# Mutations in an antibody Fv against a nuclear transport factor 2 family protein

The site on this nuclear transport factor 2 family protein from Actinomycetes posed a mixed chemical problem: a binder had to cover aromatic and aliphatic side chains while accommodating nearby carboxylates and exposed backbone. All structures and effects were computed, and none was confirmed by experiment.

Target: MTAPSTGNTASTGYTPSPTDVAGVLAWFENFDALAVAKDVEAMADQAMFPLNEVSDGKAESYDRARYIAQMTSELGGSEQVDMVSVRTPTFLNENLVFVVTDATITVGDSSQQVRYGDLLVKCAGDWKFQTMVQGGWTDF

Starting Fv: VH: QVQLQQSGAELARPGASVKLSCKASGYSFRFLNVQWLKQRPGQGLEWIGAIKFKFGITKFTQKFKDKATLTADKSSTTAYMQLSSLASEDSAVYYCARMFVFFPELNYWGQGTTLTVSS VL: QAVVTQESALTTSPGETVTLTCRSSTGAVTTSNKANWVQEKPDHLFTGLIGGTSKRAPGVPARFSGSLIGDKAALIITGAQTEDEAIYFCALKYDNVSVFGGGTKLTVL

Here is the predicted structure of the unmutated complex.
Amino acid sequence: MTAPSTGNTASTGYTPSPTDVAGVLAWFENFDALAVAKDVEAMADQAMFPLNEVSDGKAESYDRARYIAQMTSELGGSEQVDMVSVRTPTFLNENLVFVVTDATITVGDSSQQVRYGDLLVKCAGDWKFQTMVQGGWTDF
Amino acid sequence: QVQLQQSGAELARPGASVKLSCKASGYSFRFLNVQWLKQRPGQGLEWIGAIKFKFGITKFTQKFKDKATLTADKSSTTAYMQLSSLASEDSAVYYCARMFVFFPELNYWGQGTTLTVSS
Amino acid sequence: QAVVTQESALTTSPGETVTLTCRSSTGAVTTSNKANWVQEKPDHLFTGLIGGTSKRAPGVPARFSGSLIGDKAALIITGAQTEDEAIYFCALKYDNVSVFGGGTKLTVL
Repeated sequence: MTAPSTGNTASTGYTPSPTDVAGVLAWFENFDALAVAKDVEAMADQAMFPLNEVSDGKAESYDRARYIAQMTSELGGSEQVDMVSVRTPTFLNENLVFVVTDATITVGDSSQQVRYGDLLVKCAGDWKFQTMVQGGWTDF
Repeated sequence: QVQLQQSGAELARPGASVKLSCKASGYSFRFLNVQWLKQRPGQGLEWIGAIKFKFGITKFTQKFKDKATLTADKSSTTAYMQLSSLASEDSAVYYCARMFVFFPELNYWGQGTTLTVSS
Repeated sequence: QAVVTQESALTTSPGETVTLTCRSSTGAVTTSNKANWVQEKPDHLFTGLIGGTSKRAPGVPARFSGSLIGDKAALIITGAQTEDEAIYFCALKYDNVSVFGGGTKLTVL
């Protein structure tokens, strides 16, 4: 069992291996592929319920049925929205990882960079998406 | 191709209510915000309010907070504005305009709906 | 309630550079006011030109640009053309509420 050896301000008690980090990144590659395929049932299988979406001053909790309804609607448009993502995991411990995503969203010829966060929770050996955190969703 | 299609002209009596629609064809509603604007004859534009489809969150100019109600139908990607307690000053052309979350330059306008309130 | 003020009318000639301004009653305009510029042509034809102070909408000619100049937001038309004759509105955002100016009627002689 290896713990961080740093002083009292930086110690977290868990240092992920390169394999742990790669596993989280692979999980996101799979989740992104499910979203591209619009396989909402399979996406829901990747979630722990209740699932939270948190924004500036707003939070929602979803059961599985509500999540499926929400994602079916969100993925139902015909407008081409391209996303290129770079993800940076931060393990809180072996069972909890917060992942910051820096993404470039492209709609037609317009492009914008965004940042959001996700909490993944290990459930029976599998990562599950439990919380999405994104600022700017309450801004008009 | 993104388009906004507004409902047709309305004629109403004072004290009635009217519900205007704005269909946002071709959008992923995840990023869709619809704002509503009022233009009286010979006047500038007044911003009424906006709705985010994702959470149904609304924001209004104070003047319109008790006049307008904004809703959205996610399955049809249609925004609605209900105007209540109509009076002659509510006679105007009403516009919906699409805003894209994170893309302020993507601001597309509907064709407008004329509302006439007369006795 | 904030008041947004624009020139009521400006006249220019083809080929000239003209600057339209947008002033806030609350103080200097900053990027947090997310200045938005919209063109109105006859028969209520509205076209978004600039959002977020300076980002040009797709398909809008390069002669249109947006910036902050002094304490104001500005729409600059570099080399005005006769088809640019229109009414130009700015909107400034305050705590997620947009406030429109009265519009500037631009005449191109």

Numbering is sequential along each chain. Antibody residues are marked heavy-chain or light-chain; unmarked three-letter residues belong to the target. Each variant was compared with the parent sequence, the best design so far.

## Heavy-chain F31Y, V101I and F102Y

F31Y, V101I and F102Y left computed binding about level and were not kept. Heavy-chain Tyr102 gained a hydrogen bond to Gln134, but both aromatic positions lost contact with Trp137, possibly offsetting it.

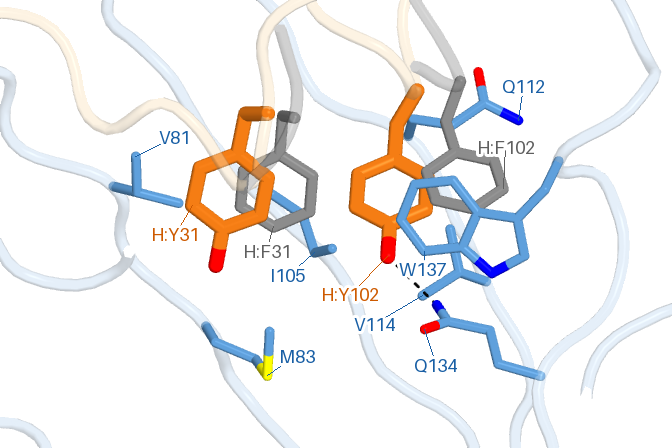
Heavy-chain F102Y and F31Y near Val81, Gln134 and Trp137, with old side chains gray, new ones orange and target residues blue. The close-ups each come from a single predicted structure, whose polar contacts are dashed; the text goes by what most predictions agree on, which may be fewer bonds.

## Heavy-chain F55I, T58V and F103Y

The modelled interface deteriorated with F55I, T58V and F103Y. In the parent sequence, heavy-chain Phe55 lay against Glu53 and Lys58, and heavy-chain Phe103 against Ile105 and Val107. The variant could not be placed reliably, leaving the cause unclear.

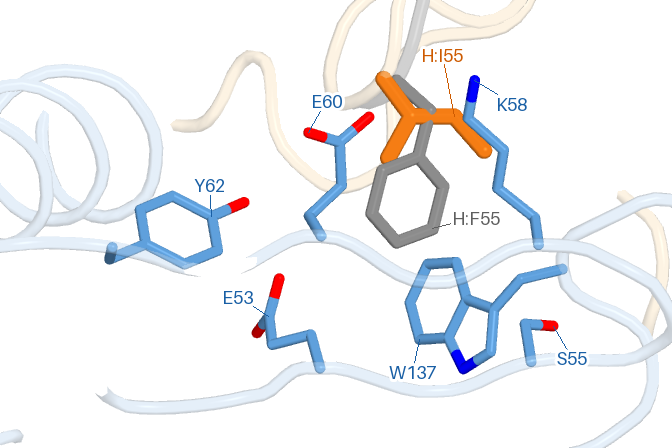
Heavy-chain F55I, overlaid on the parent pose, near Glu53, Lys58 and Glu60.

## Heavy-chain K54L, T58L and F100Y; light-chain K93M

K54L, T58L, F100Y and K93M lowered computed binding. Leucine cannot reproduce the salt bridges from heavy-chain Lys54 to Glu53 and Glu74, a plausible cost, although the new pose was uncertain.

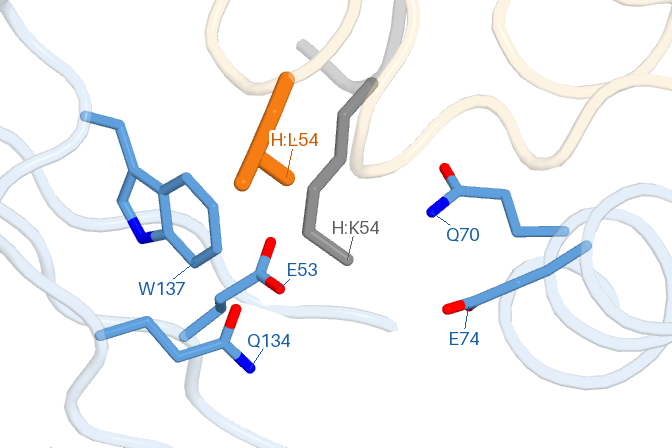
Heavy-chain K54L near Glu53 and Glu74.

## Heavy-chain F100L and V101T

With F100L and V101T, the modelled interface improved, and this variant became the parent sequence. Heavy-chain Leu100 still touched Val107 but no longer Glu79, while heavy-chain Thr101 stayed against Trp137. Heavy-chain Arg98 lost its salt bridge to Glu79, so the contacts did not readily explain the gain.

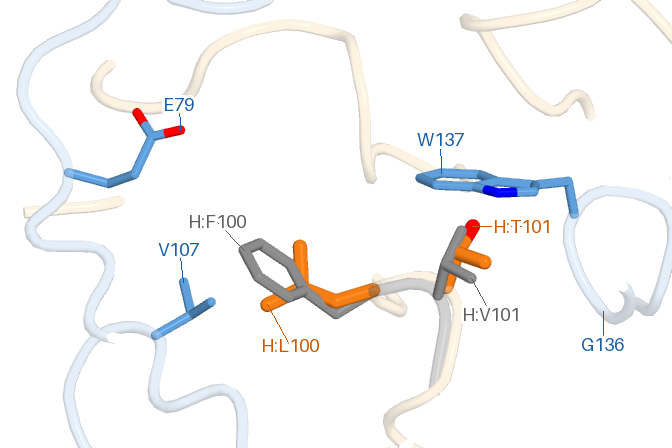
Heavy-chain F100L and V101T near Glu79, Val107 and Trp137.

## Heavy-chain G26Q, R30Y, F102L and F103W

The variant carrying G26Q, R30Y, F102L and F103W was predicted to bind more weakly. The pose shifted, the salt bridge from heavy-chain Arg30 to Glu74 disappeared, and heavy-chain positions 30, 31, 54 and 102 all left Trp137. Uncovering that indole probably contributed.

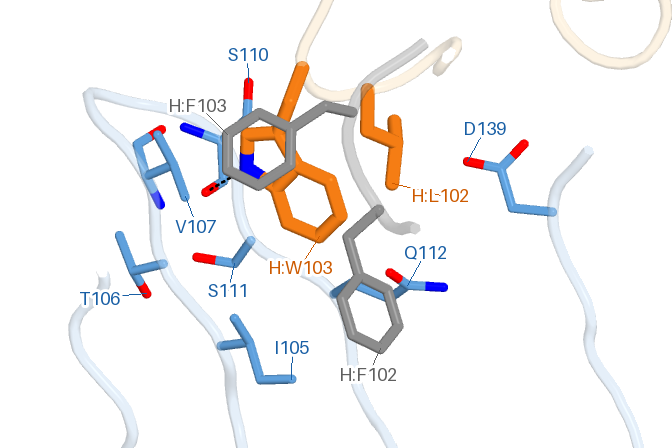
Heavy-chain F103W and F102L near Ile105 and Gln112, with the parent overlaid on the new pose.

## Heavy-chain F29H, K52I, F55E and F103A

Computed binding went down with F29H, K52I, F55E and F103A. Heavy-chain Ala103 could not reach Ile105 or Val107. Heavy-chain Glu55 paired with Lys58 but sat near Glu53 and Glu60, suggesting that repulsion compounded the lost packing.

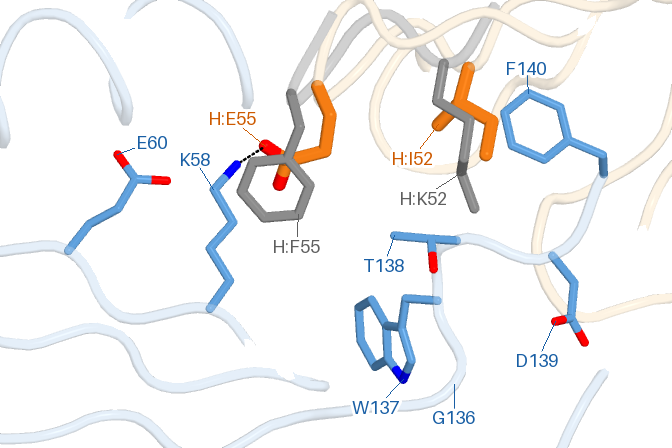
Heavy-chain K52I and F55E near Lys58, Glu60 and Phe140.

## Heavy-chain K52S, F103L and N107G

K52S, F103L and N107G weakened predicted binding. They removed heavy-chain Lys52, which had hydrogen-bonded to the Trp137 and Asp139 backbone, and the ring covering Ile105 and Val107. No dependable pose emerged to show what replaced those contacts.

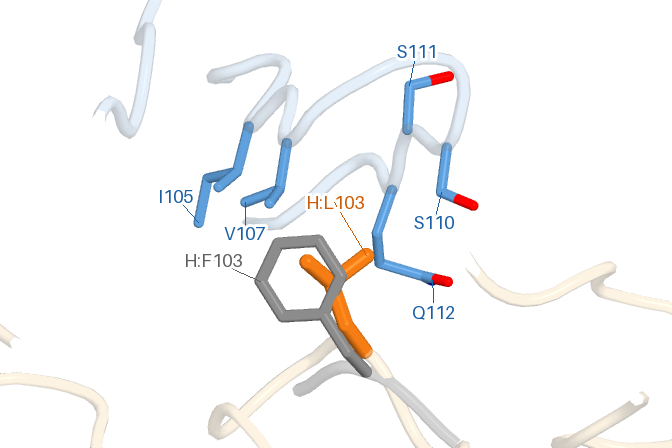
Heavy-chain F103L near Ile105 and Val107.

## Heavy-chain R30K, K52A, I57Q and F102Y

R30K, K52A, I57Q and F102Y raised computed binding sharply, and all were carried forward. Heavy-chain Tyr102 traded Trp137 packing for hydrogen bonds to Gln134 and the Gly135 backbone, which a phenylalanine ring cannot make. Heavy-chain Ala52 gave up lysine's hydrogen bonds but still touched Phe140. F102Y had earlier appeared in a neutral variant, so any benefit may have depended on the accompanying mutations.

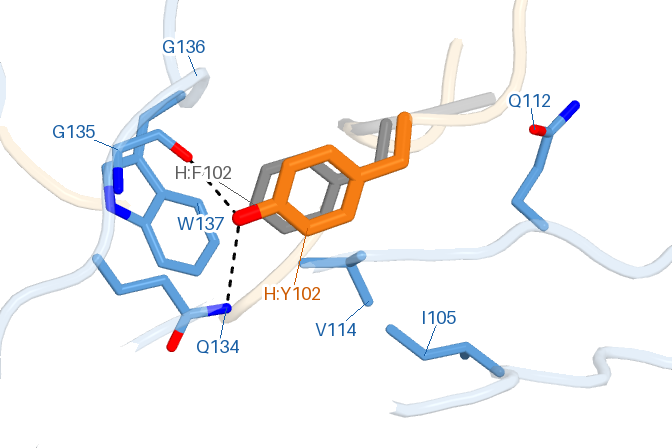
Heavy-chain F102Y near Val114, Gln134 and Gly135.

## Heavy-chain G26K, N33Q and L106I

After G26K, N33Q and L106I, the Fv was predicted to bind more tightly and became the parent sequence. Heavy-chain Gln33, one methylene longer than asparagine, stayed on Phe140 and added a hydrogen bond to the Trp137 backbone, a possible source of the gain. The backbone at heavy-chain position 26 switched partners from Ser78 to Glu79, while heavy-chain Ile106 only grazed Ser110.

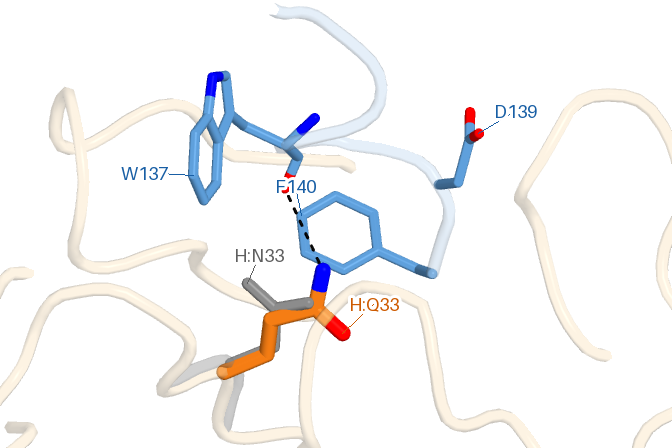
Heavy-chain N33Q near Trp137 and Phe140.

## Heavy-chain F29E, I51V and R98K; light-chain N96I

The modelled interface deteriorated markedly with F29E, I51V, R98K and N96I. Heavy-chain Arg98 had by then regained its salt bridge to Glu79, which lysine failed to maintain despite its matching charge. Light-chain Ile96 lost asparagine's hydrogen bonds to the Thr138 and Phe140 backbone. Both losses may have mattered.

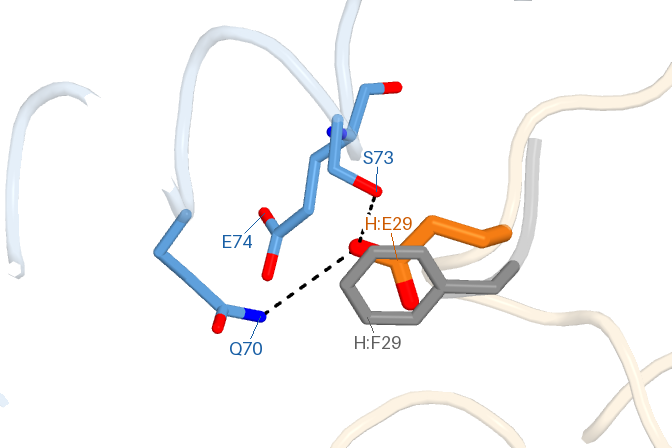
Heavy-chain F29E near Ser73 and Glu74.

## Heavy-chain A52K and Y102F; light-chain N96G

A52K, Y102F and N96G sent computed binding far down. Heavy-chain Lys52 recovered hydrogen bonds to the target backbone, but heavy-chain positions 33 and 102 and light-chain position 96 lost theirs. This was consistent with a preference for heavy-chain Ala52 and Tyr102, though neither reversion was isolated.

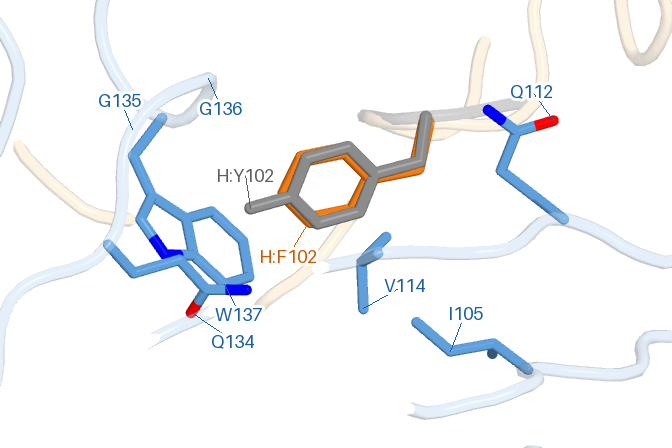
Heavy-chain Y102F near Gln134, Gly135 and Trp137.

## Heavy-chain K26R and F31Y

Predicted binding was essentially unchanged by K26R and F31Y, and neither was kept. Heavy-chain Arg26 preserved the backbone bond to Glu79, which requires no particular side-chain group. Heavy-chain Tyr31 remained on Trp137 and added Val81 and Ile105 without evident benefit.

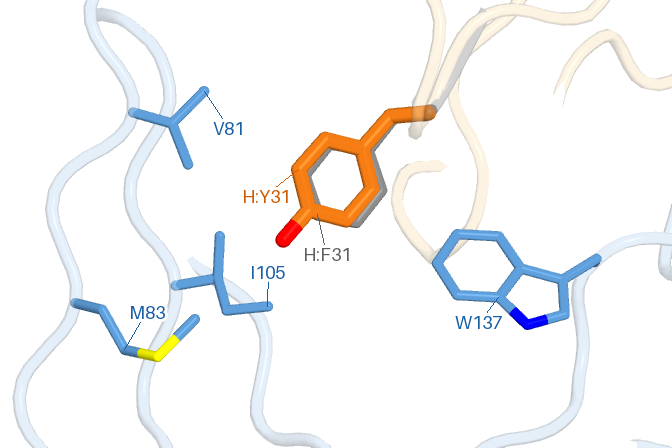
Heavy-chain F31Y near Val81, Ile105 and Trp137.

## Heavy-chain S28D and A50T

With S28D and A50T, the Fv was predicted to bind much more weakly. Heavy-chain Asp28 lost serine's hydrogen bond to the Glu74 backbone and brought negative charge to an acidic region. Heavy-chain Thr50, Gln33 and Ala52 no longer rested on Phe140, perhaps because threonine crowded that ring.

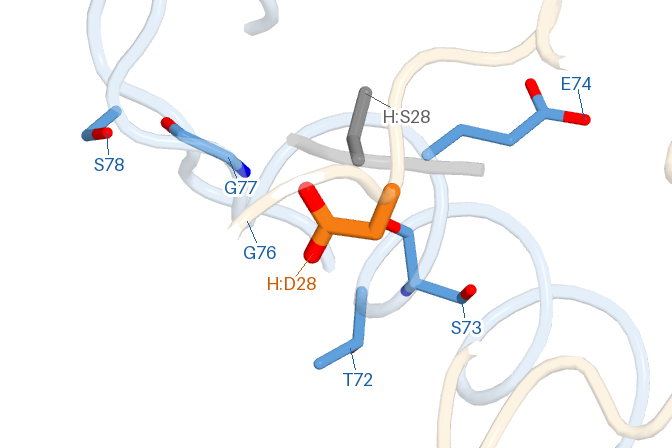
Heavy-chain S28D near Ser73, Glu74 and Gly77.

## Heavy-chain Y27F, S28T and K54D; light-chain P58S

Computed binding fell steeply with Y27F, S28T, K54D and P58S. Heavy-chain Asp54 faced Glu53 and Glu74, presumably turning lysine's attraction into repulsion. Heavy-chain Phe27 left Glu79, and heavy-chain Thr28 lost the bond to the Glu74 backbone. New hydrogen bonds from light-chain Ser58 to Asp109 apparently could not compensate.

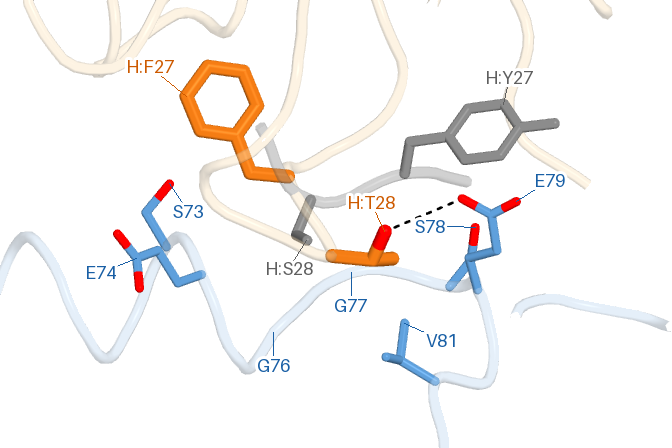
Heavy-chain S28T and Y27F near Glu74, Gly77 and Glu79.

## Heavy-chain F29I and F55G; light-chain N96G

Under F29I, F55G and N96G, the modelled interface deteriorated. Heavy-chain Gly55 had no side chain to cover Glu53, Lys58, Glu60 and Trp137, heavy-chain Ile29 lost Glu74, and light-chain Gly96 again lacked asparagine's hydrogen bonds. Any of these could have contributed.

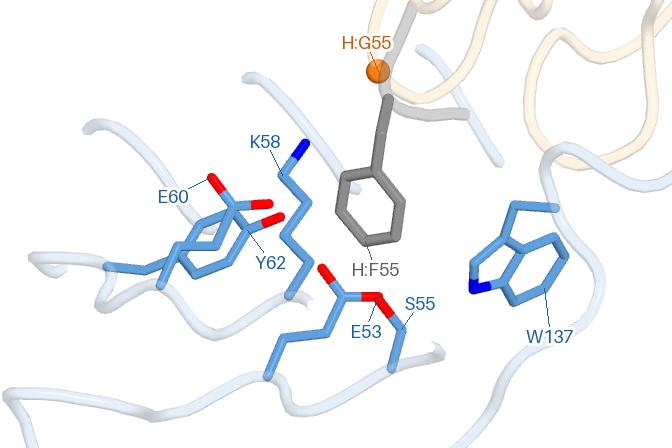
Heavy-chain F55G near Glu53, Lys58, Glu60 and Trp137.

## Combined heavy-chain G26K, R30K, N33Q, K52A, I57Q, F100L, V101T, F102Y and L106I

The best design carried these nine mutations. It had a confidently modelled interface and was predicted to bind far more tightly than the starting Fv.

Final Fv: VH: QVQLQQSGAELARPGASVKLSCKASKYSFKFLQVQWLKQRPGQGLEWIGAIAFKFGQTKFTQKFKDKATLTADKSSTTAYMQLSSLASEDSAVYYCARMLTYFPEINYWGQGTTLTVSS VL: QAVVTQESALTTSPGETVTLTCRSSTGAVTTSNKANWVQEKPDHLFTGLIGGTSKRAPGVPARFSGSLIGDKAALIITGAQTEDEAIYFCALKYDNVSVFGGGTKLTVL

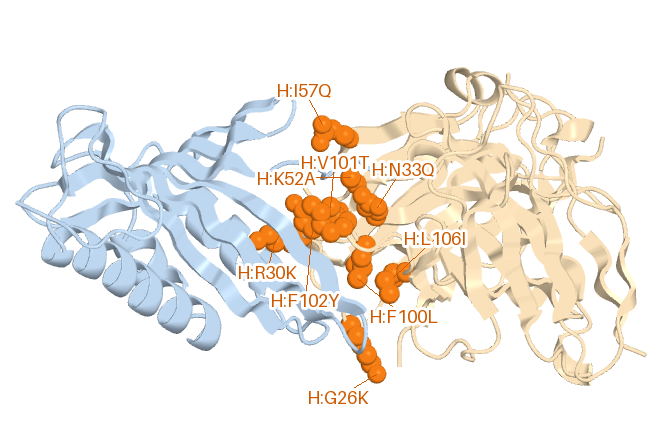
The final complex, with the target pale blue, the binder pale orange and mutated side chains as orange spheres.

Because mutations always came in groups, preferences at single positions remained inferences. Around Glu53, Glu74 and Glu79, the predictions favored positive charge from heavy-chain Lys54 and Arg98 and a small hydrogen-bond donor, heavy-chain Ser28. They favored aromatic packing at heavy-chain positions 29, 55 and 103, and tolerated phenylalanine or tyrosine at 31. From Gln134 to Phe140, they favored hydrogen bonds from heavy-chain Gln33 and Tyr102 and light-chain Lys93 and Asn96, with heavy-chain Ala50 and Ala52 leaving room for Phe140. They argued against placing carboxylates beside the target's glutamates, shrinking those packing rings, or removing the side chains that hydrogen-bonded to the target's C-terminal backbone in the final design.